Scientist: The target is a carboxypeptidase regulatory-like domain-containing protein: MMMLGCSLALGASAVHGVNLAAQRGPVQRVVQGKVTDKGDAAVNGAVVYLKDDHTMAVKSFITQADGTYRFGQLAQNTDYELWAESNGKKSSTKTISSFDSKNSFQINLKVDTSK

The starting minibinder is: SYLRKFAEYLQRYLEERGLSEEEAREILENPEARSEFWEELNEAYNRFMEENAGVPVSPSELQRLAQALQRAFDKAETPEDLRNLADLFVRELQ

Structure prediction before any mutation:
Amino acid sequence: MMMLGCSLALGASAVHGVNLAAQRGPVQRVVQGKVTDKGDAAVNGAVVYLKDDHTMAVKSFITQADGTYRFGQLAQNTDYELWAESNGKKSSTKTISSFDSKNSFQINLKVDTSK
Amino acid sequence: SYLRKFAEYLQRYLEERGLSEEEAREILENPEARSEFWEELNEAYNRFMEENAGVPVSPSELQRLAQALQRAFDKAETPEDLRNLADLFVRELQ
């Protein structure tokens, strides 16, 4: 018995979706952390770089004596690369993925500051 | 030079920012306010970099800029020091 019945399960229960498009502000991400040397001491005056992989724009943050950095107001829908430089030495590069559902990232960076 | 351009930019930025005595005192006395102002200065520094993307600069010049700015801010002890941070920056370059 072959029935091409259109099952009209299209009840009147259409989803009244929240209109997220009416919210005009982008979701803002924050990336923050500390720059340390091999001995876990804070690195003063390091430059932390954050590269937007979509626009290729680079932001930077100069650490204070506590070694901390913060980038706010970041886009959710792009990938970022993050690294620190101090006295000609560079940390490993970390990635902040657009696939990650978090909007707050705590990422520490380690720079070999040895002579 | 790139560093002189930044010193001039920083001076104009601080003049337009117009720190009140109460605001400057809060930055000096409250660690959270101090951290927020340092973030603000880094945002200004990033705008400078964007506006001067075509100006040649070496990695060592960028490191000197970063260290001088950090030292100038660390050494600022009065509201007047904060309002004249560009002068402290120039002194740290030497």
């Amino acid at each position: 018995m072959m029935m091409l019945g259109c099952s009209l399960a299209l009840g009147a229960s259409a989803v009244h979706g929240v209109n997220l498009a009416a919210q005009r502000g982008p979701v803002q991400r924050v990336v923050q952390g500390k720059v340390t040397d091999k001995g876990d001491a804070a690195v003063n005056g390091a430059v932390v770089y954050l590269k937007d992989d979509h626009t290729m724009a680079v932001k930077s943050f100069i650490t204070q004596a506590d070694g901390t950095y913060r980038f706010g107001q970041l886009a959710q829908n792009t990938d970022y690369e993050l690294w620190a430089e101090s006295n000609g030495k560079k940390s490993s590069t970390k990635t902040i993925s657009s696939f990650d559902s978090k909007n707050s990232f705590q990422i520490n960076l380690k720079v070999d500051t040895s002579k | 030079s790139y560093l002189r351009k930044f010193a001039e930019y920083l001076q104009r930025y601080l003049e337009e920012r117009g720190l009140s005595e109460e605001e400057a005192r809060e930055i000096l006395e409250n660690p959270e306010a101090r951290s927020e102002f340092w973030e603000e200065l880094n945002e200004a520094y990033n705008r400078f970099m964007e506006e001067n993307a075509g100006v040649p600069v070496s990695p060592s010049e960028l490191q000197r800029l970063a260290q001088a700015l950090q030292r100038a801010f660390d050494k600022a002890e009065t509201p007047e020091d904060l309002r004249n941070l560009a002068d402290l920056f120039v002194r740290e370059l030497q």

All structures and outcomes here are computed predictions, and none is confirmed by experiment.

What happens with Q to M at binder position 70? The glutamine hydrogen-bonds to target N44 and rests against N44 and Q64.

Colleague: The edit is predicted to be damaging. Methionine lies against target N44, G45 and Q64 but makes no hydrogen bond, so the extra contact probably cannot replace the polar one.

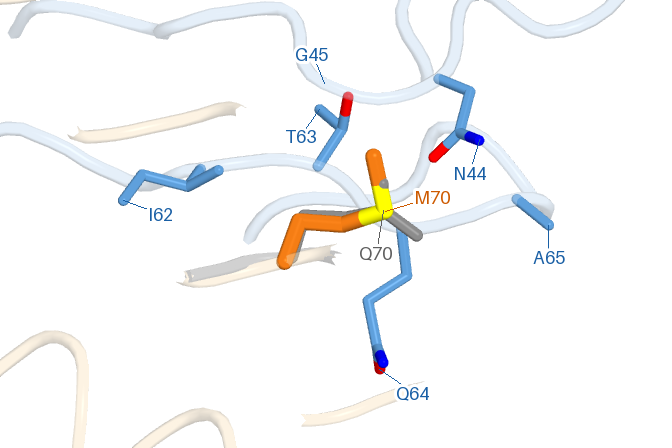
Q to M at position 70 near target N44, G45 and Q64, with the old side chain gray, the new one orange and target residues blue. Throughout, dashed lines are the polar contacts of just the one model drawn; a bond that most other predictions lack is treated as absent in the text.

Scientist: What about Q to H at position 67, where the glutamine hydrogen-bonds to target N87?

Colleague: By the model, this design is less likely to bind than the start. Histidine only grazes target G45 and N87, perhaps because its ring cannot place a bonding group where the flexible amide does.

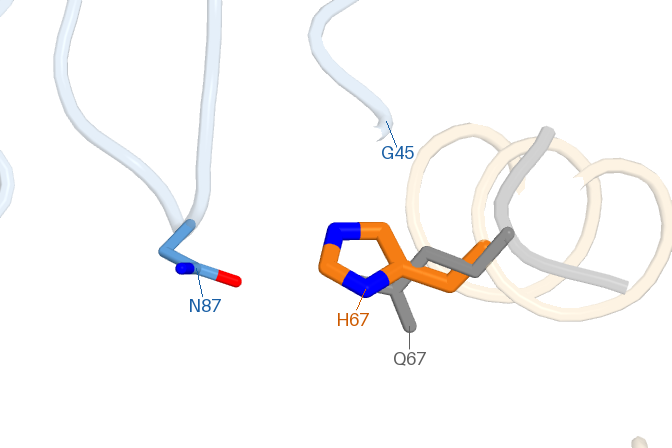
Q to H at position 67, beside target G45 and N87.

Scientist: Binder N42 sits against target F61 and hydrogen-bonds to the backbone of I62. How does N to Y at position 42 fare?

Colleague: It is predicted to be severely damaging, and no reliable binding pose emerges. A small amide suits bonding to a strand's backbone, whereas tyrosine is probably too bulky for so close an approach.

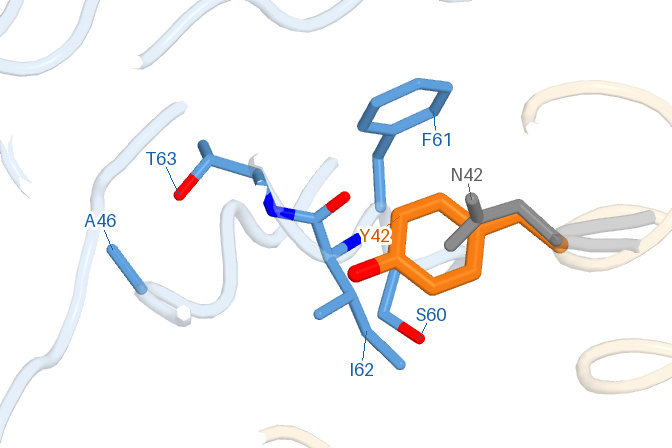
N to Y at position 42, overlaid on the earlier pose near target F61 and I62.

Scientist: And Q to I at position 70, replacing the glutamine that meets target N44 and Q64?

Colleague: Binding becomes less likely, by the model. Isoleucine touches only target Q64, and binder Q67 loses its bond to target N87. As with methionine, the missing hydrogen bond to target N44 is a plausible cause.

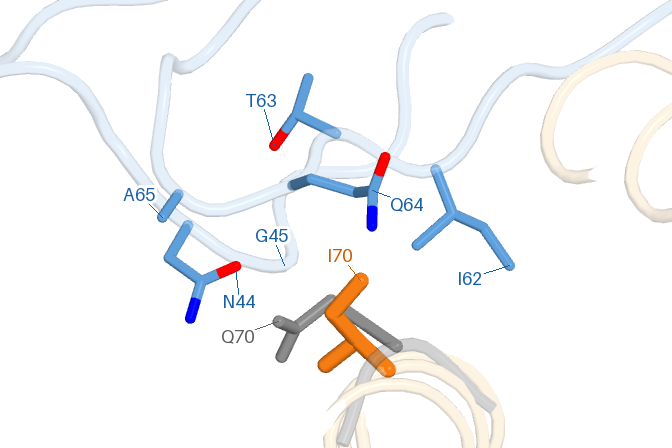
Q to I at position 70, near target N44 and Q64.

Scientist: Binder A66 rests on target I62. What does A to M at position 66 do?

Colleague: The prediction is that it is highly damaging. Methionine reaches target V47 as well as I62, but the binder shifts. Although binder Q70 gains a bond to the backbone of target T63, binder Y45 leaves target I62 and binder Q67 loses its bond to target N87. The longer side chain seems to need more room than there is.

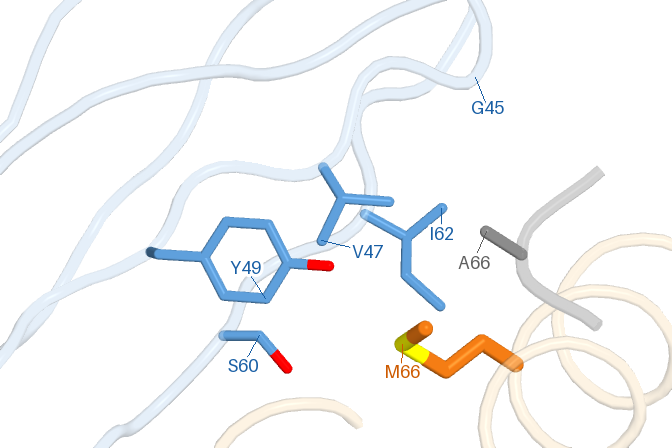
A to M at position 66, near target V47 and I62.

Scientist: One design combines N to F at position 46, M to Y at position 49 and Q to K at position 63. Binder N46 touches target K59 and bonds to S60's side chain and backbone. Binder M49 grazes target S60, and binder Q63 bonds to target G45's backbone. What is the result?

Colleague: It is far less likely to bind, by the model, and has no dependable pose. Losing the amides' hydrogen bonds may matter, but no single edit can be blamed.

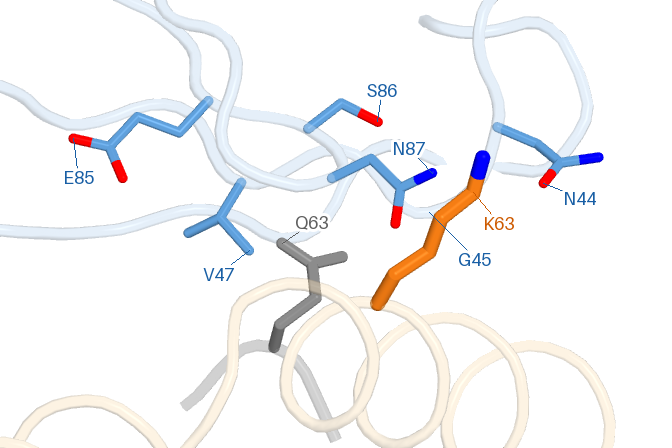
Q to K at position 63, near target G45, S86 and N87.

Scientist: Binder W38 lies across target F61, I62 and Q64 and bonds to I62's backbone. What follows from W to A at position 38?

Colleague: That is predicted to be very damaging. Alanine makes no lasting contact and the binder moves, bringing its A66 against target G45 and breaking its Q67 bond to target N87. Tryptophan probably anchors the interface by offering both a broad ring and a hydrogen-bond donor.

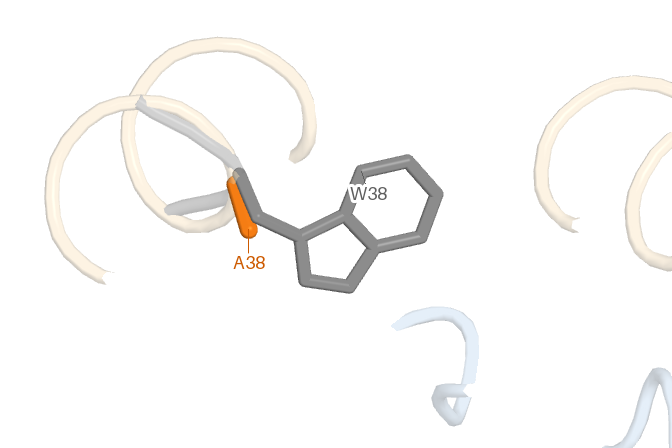
W to A at position 38, with the old binder overlaid on the new pose.

Scientist: Take W to L at position 38, N to Y at position 46 and A to F at position 66 together. The original residues all meet the target strand around S60 and I62.

Colleague: By the model, binding is much less likely, with no convincing pose. The edits remove backbone-bonding groups and add bulk at once, so either could contribute.

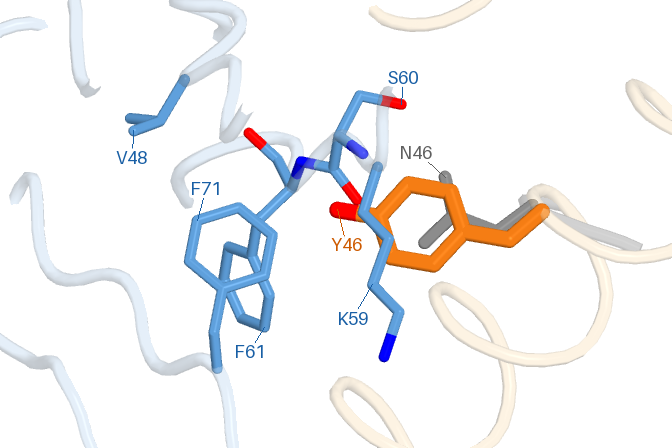
N to Y at position 46, overlaid on the earlier pose near target K59, S60 and F61.

Scientist: What about Y to F at position 45, where the tyrosine leans on target I62?

Colleague: It is predicted to be tolerated, with no real change, so the start remains the running best. Phenylalanine keeps that contact, and binder Q63 picks up target S86. The hydroxyl appears dispensable.

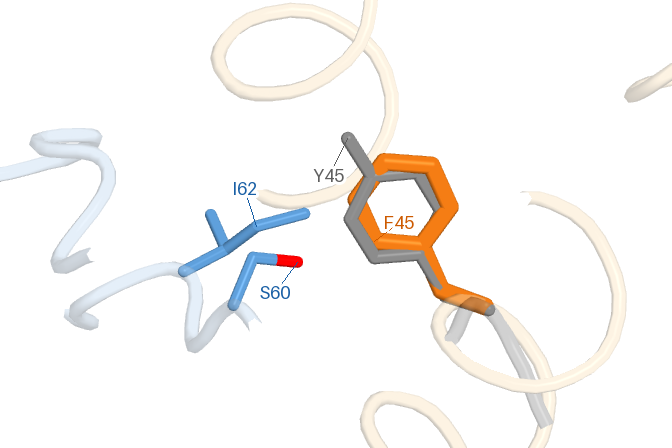
Y to F at position 45, beside target S60 and I62.

Scientist: Suppose Y to F at position 45 comes with N to V at position 42 and N to Q at position 46. The tyrosine touches target I62, and the asparagines bond to target I62 and S60, respectively.

Colleague: The combination is predicted to be severely damaging, and the binder finds no reliable placement. Since the phenylalanine is tolerated alone, suspicion falls on one or both asparagine edits. Valine has no polar side chain, and glutamine may hold its amide too far out.

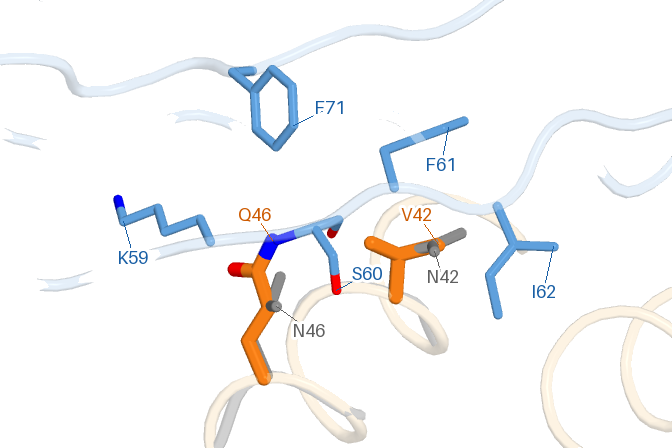
N to V at position 42 and N to Q at position 46, overlaid on the earlier pose along target K59 to I62.

Scientist: How about R to N at position 17, W to Y at position 38 and Q to I at position 70? Binder R17 has no stable target contact, W38 covers target F61, I62 and Q64, and binder Q70 bonds to target N44.

Colleague: This design is far less likely to bind, by the model. Tyrosine keeps the backbone bond to target I62 and touches Q64, but no longer packs against F61 or I62. Isoleucine meets target N44, I62 and Q64 without hydrogen bonding, and binder Q67 loses its bond to target N87. Reduced ring coverage may compound the isoleucine edit, which is damaging alone.

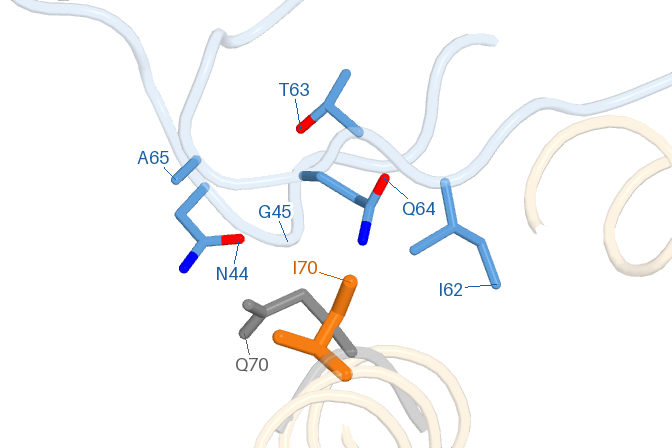
Q to I at position 70, near target N44, I62 and Q64.

Scientist: Consider L to F at position 62, A to F at position 66 and F to H at position 73. The leucine skims target Y49, the alanine sits on target I62, and the phenylalanine meets target Q64.

Colleague: Together they are predicted to be highly damaging, leaving no trustworthy pose. Crowding at binder position 66 would fit the methionine result, though this design does not isolate it.

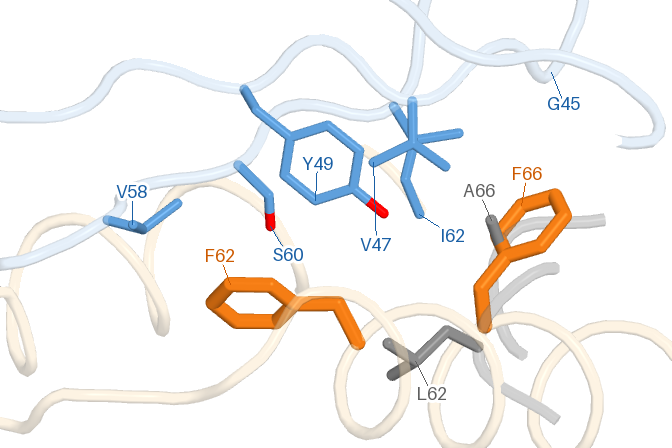
A to F at position 66 and L to F at position 62, near target V47, Y49 and I62.

Scientist: Binder E39 lies against target F61 and forms a salt bridge with target R70. What does E to D at position 39 give?

Colleague: A design less likely to bind, by the model. Aspartate only brushes those two residues. It keeps the charge but is one carbon shorter, so reach probably matters.

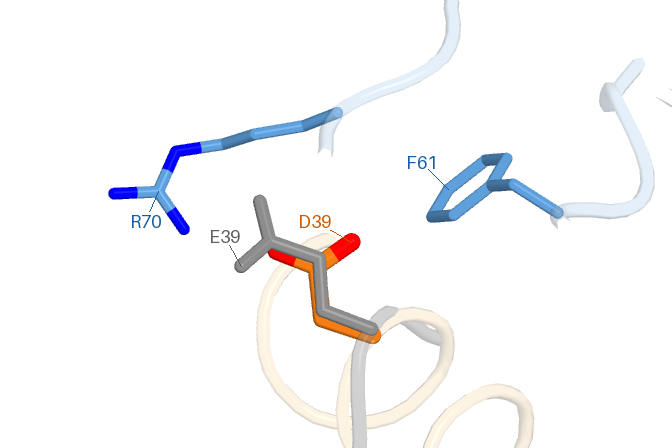
E to D at position 39, beside target F61 and R70.

Scientist: And Y to H at position 45, changing the ring that leans on target I62?

Colleague: That is predicted to be advantageous, and this design becomes the running best. Histidine itself only grazes target S60. Elsewhere, binder L62 settles against target Y49 and binder Q70 bonds to target T63's backbone, while binder Q67 loses its bond to target N87. The smaller ring may let the neighboring helix seat better.

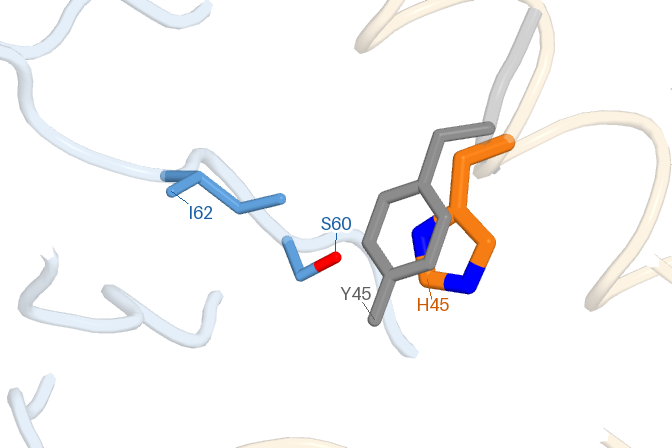
Y to H at position 45, beside target S60 and I62.

Scientist: On that design, what about Y to F at position 13, Q to N at position 67 and L to A at position 88? Binder Q67 now just brushes target N87, and the other two have no lasting target contact.

Colleague: By the model, binding is more likely, so all three edits join the running best. Asparagine lightly touches target G45 and N87, and the other two still make no steady contact. The contacts do not explain the gain.

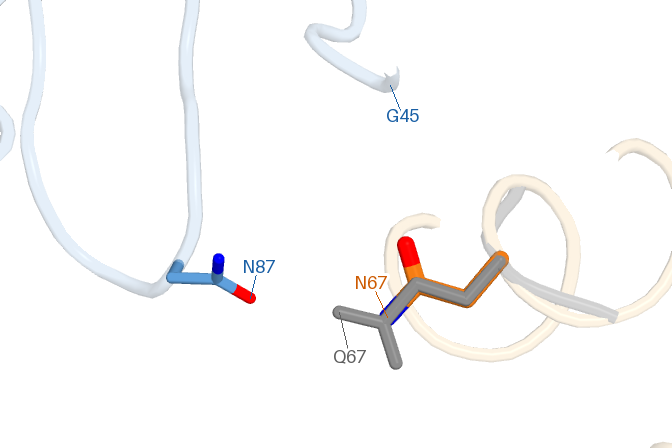
Q to N at position 67, near target G45 and N87.

Scientist: In the running best, binder H45 hydrogen-bonds to target S60. What happens with H to Y at position 45?

Colleague: The reversal is predicted to be damaging, so histidine stays. Tyrosine returns to target I62, but binder L62 comes off target Y49 and binder Q70 loses its bond to target T63. This supports the idea that histidine helps partly through its neighbors.

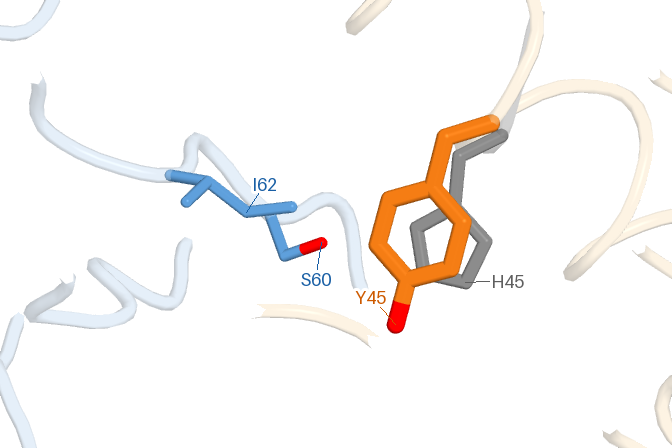
H to Y at position 45, beside target S60 and I62.

Scientist: How does L to M at position 62 fare, given that the leucine rests on target Y49?

Colleague: It is predicted to be advantageous and is carried into the running best. Methionine lies against target V47 instead. Its flexible, unbranched chain may fit that hydrophobic spot more comfortably.

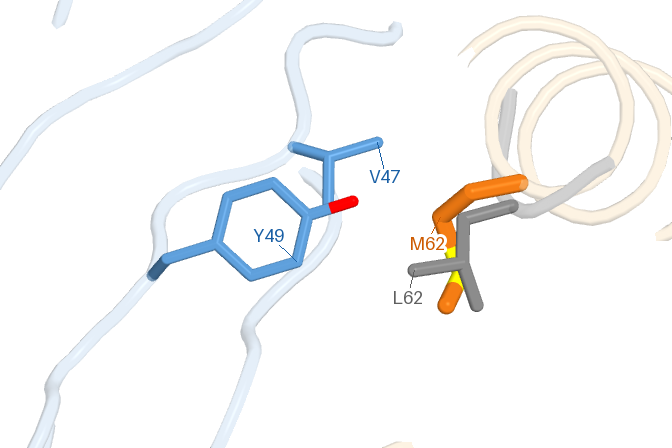
L to M at position 62, near target V47 and Y49.

Scientist: Binder M49 now sits against target V58. What about M to W at position 49?

Colleague: The edit is predicted to be tolerated but neutral, and the running best keeps methionine. Tryptophan spreads over target Y49, V58 and K59, and binder M62 also reaches target Y49. The added contact brings no evident benefit.

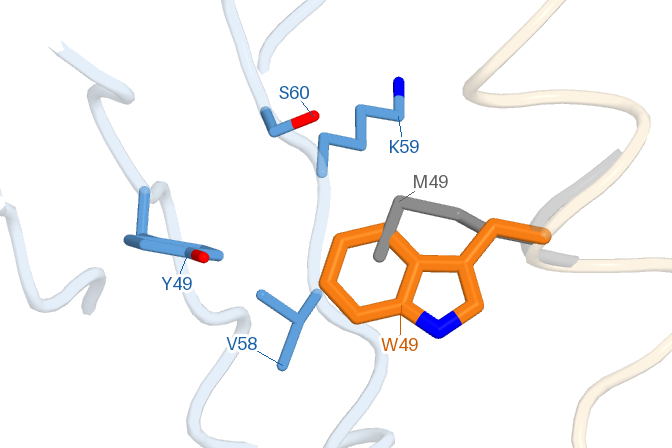
M to W at position 49, near target Y49, V58 and K59.

Scientist: Which design is best overall?

Colleague: The one whose edits leave F13, H45, M62, N67 and A88 in the binder. By the model, it is far more likely to bind than the start, and its interface is predicted with confidence. Its sequence is: SYLRKFAEYLQRFLEERGLSEEEAREILENPEARSEFWEELNEAHNRFMEENAGVPVSPSEMQRLANALQRAFDKAETPEDLRNLADAFVRELQ

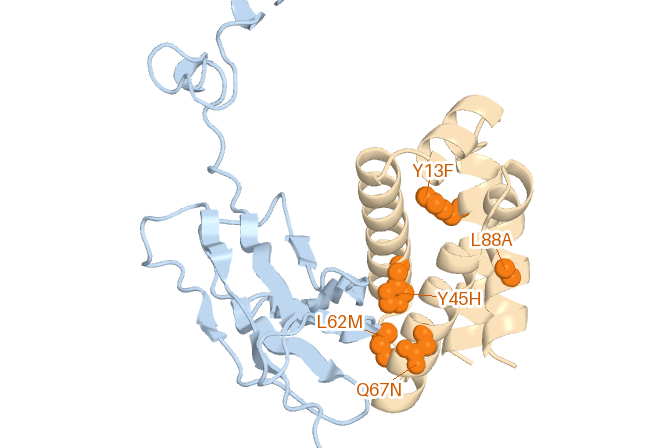
The whole final complex, with the target pale blue, the binder pale orange and side chains that differ from the start as orange spheres.

Scientist: So what does this target want from a binder?

Colleague: The predictions favor a helix that hydrogen-bonds along the target strand at S60 and I62 while covering F61. Binder W38 supplies a broad ring and a donor, and N42 and N46 supply short amides. At binder position 39, glutamate is favored over aspartate, although the final design keeps only its contact with target F61, without the salt bridge. At position 45, histidine is favored over tyrosine and bonds to target S60, while position 49 accepts methionine or tryptophan against target V58.

On the neighboring binder helix, the predictions favor a flexible M62 against target V47, a small A66 against target I62, and a polar Q70 bonding to target N44 and T63. Binder Q63 adds bonds to the backbone of target G45 and N87, though no edit tests it alone. The changes to avoid, by the model, are adding bulk at positions 42 and 66, stripping the ring from position 38, and trading the amide at position 70 for a hydrophobic side chain.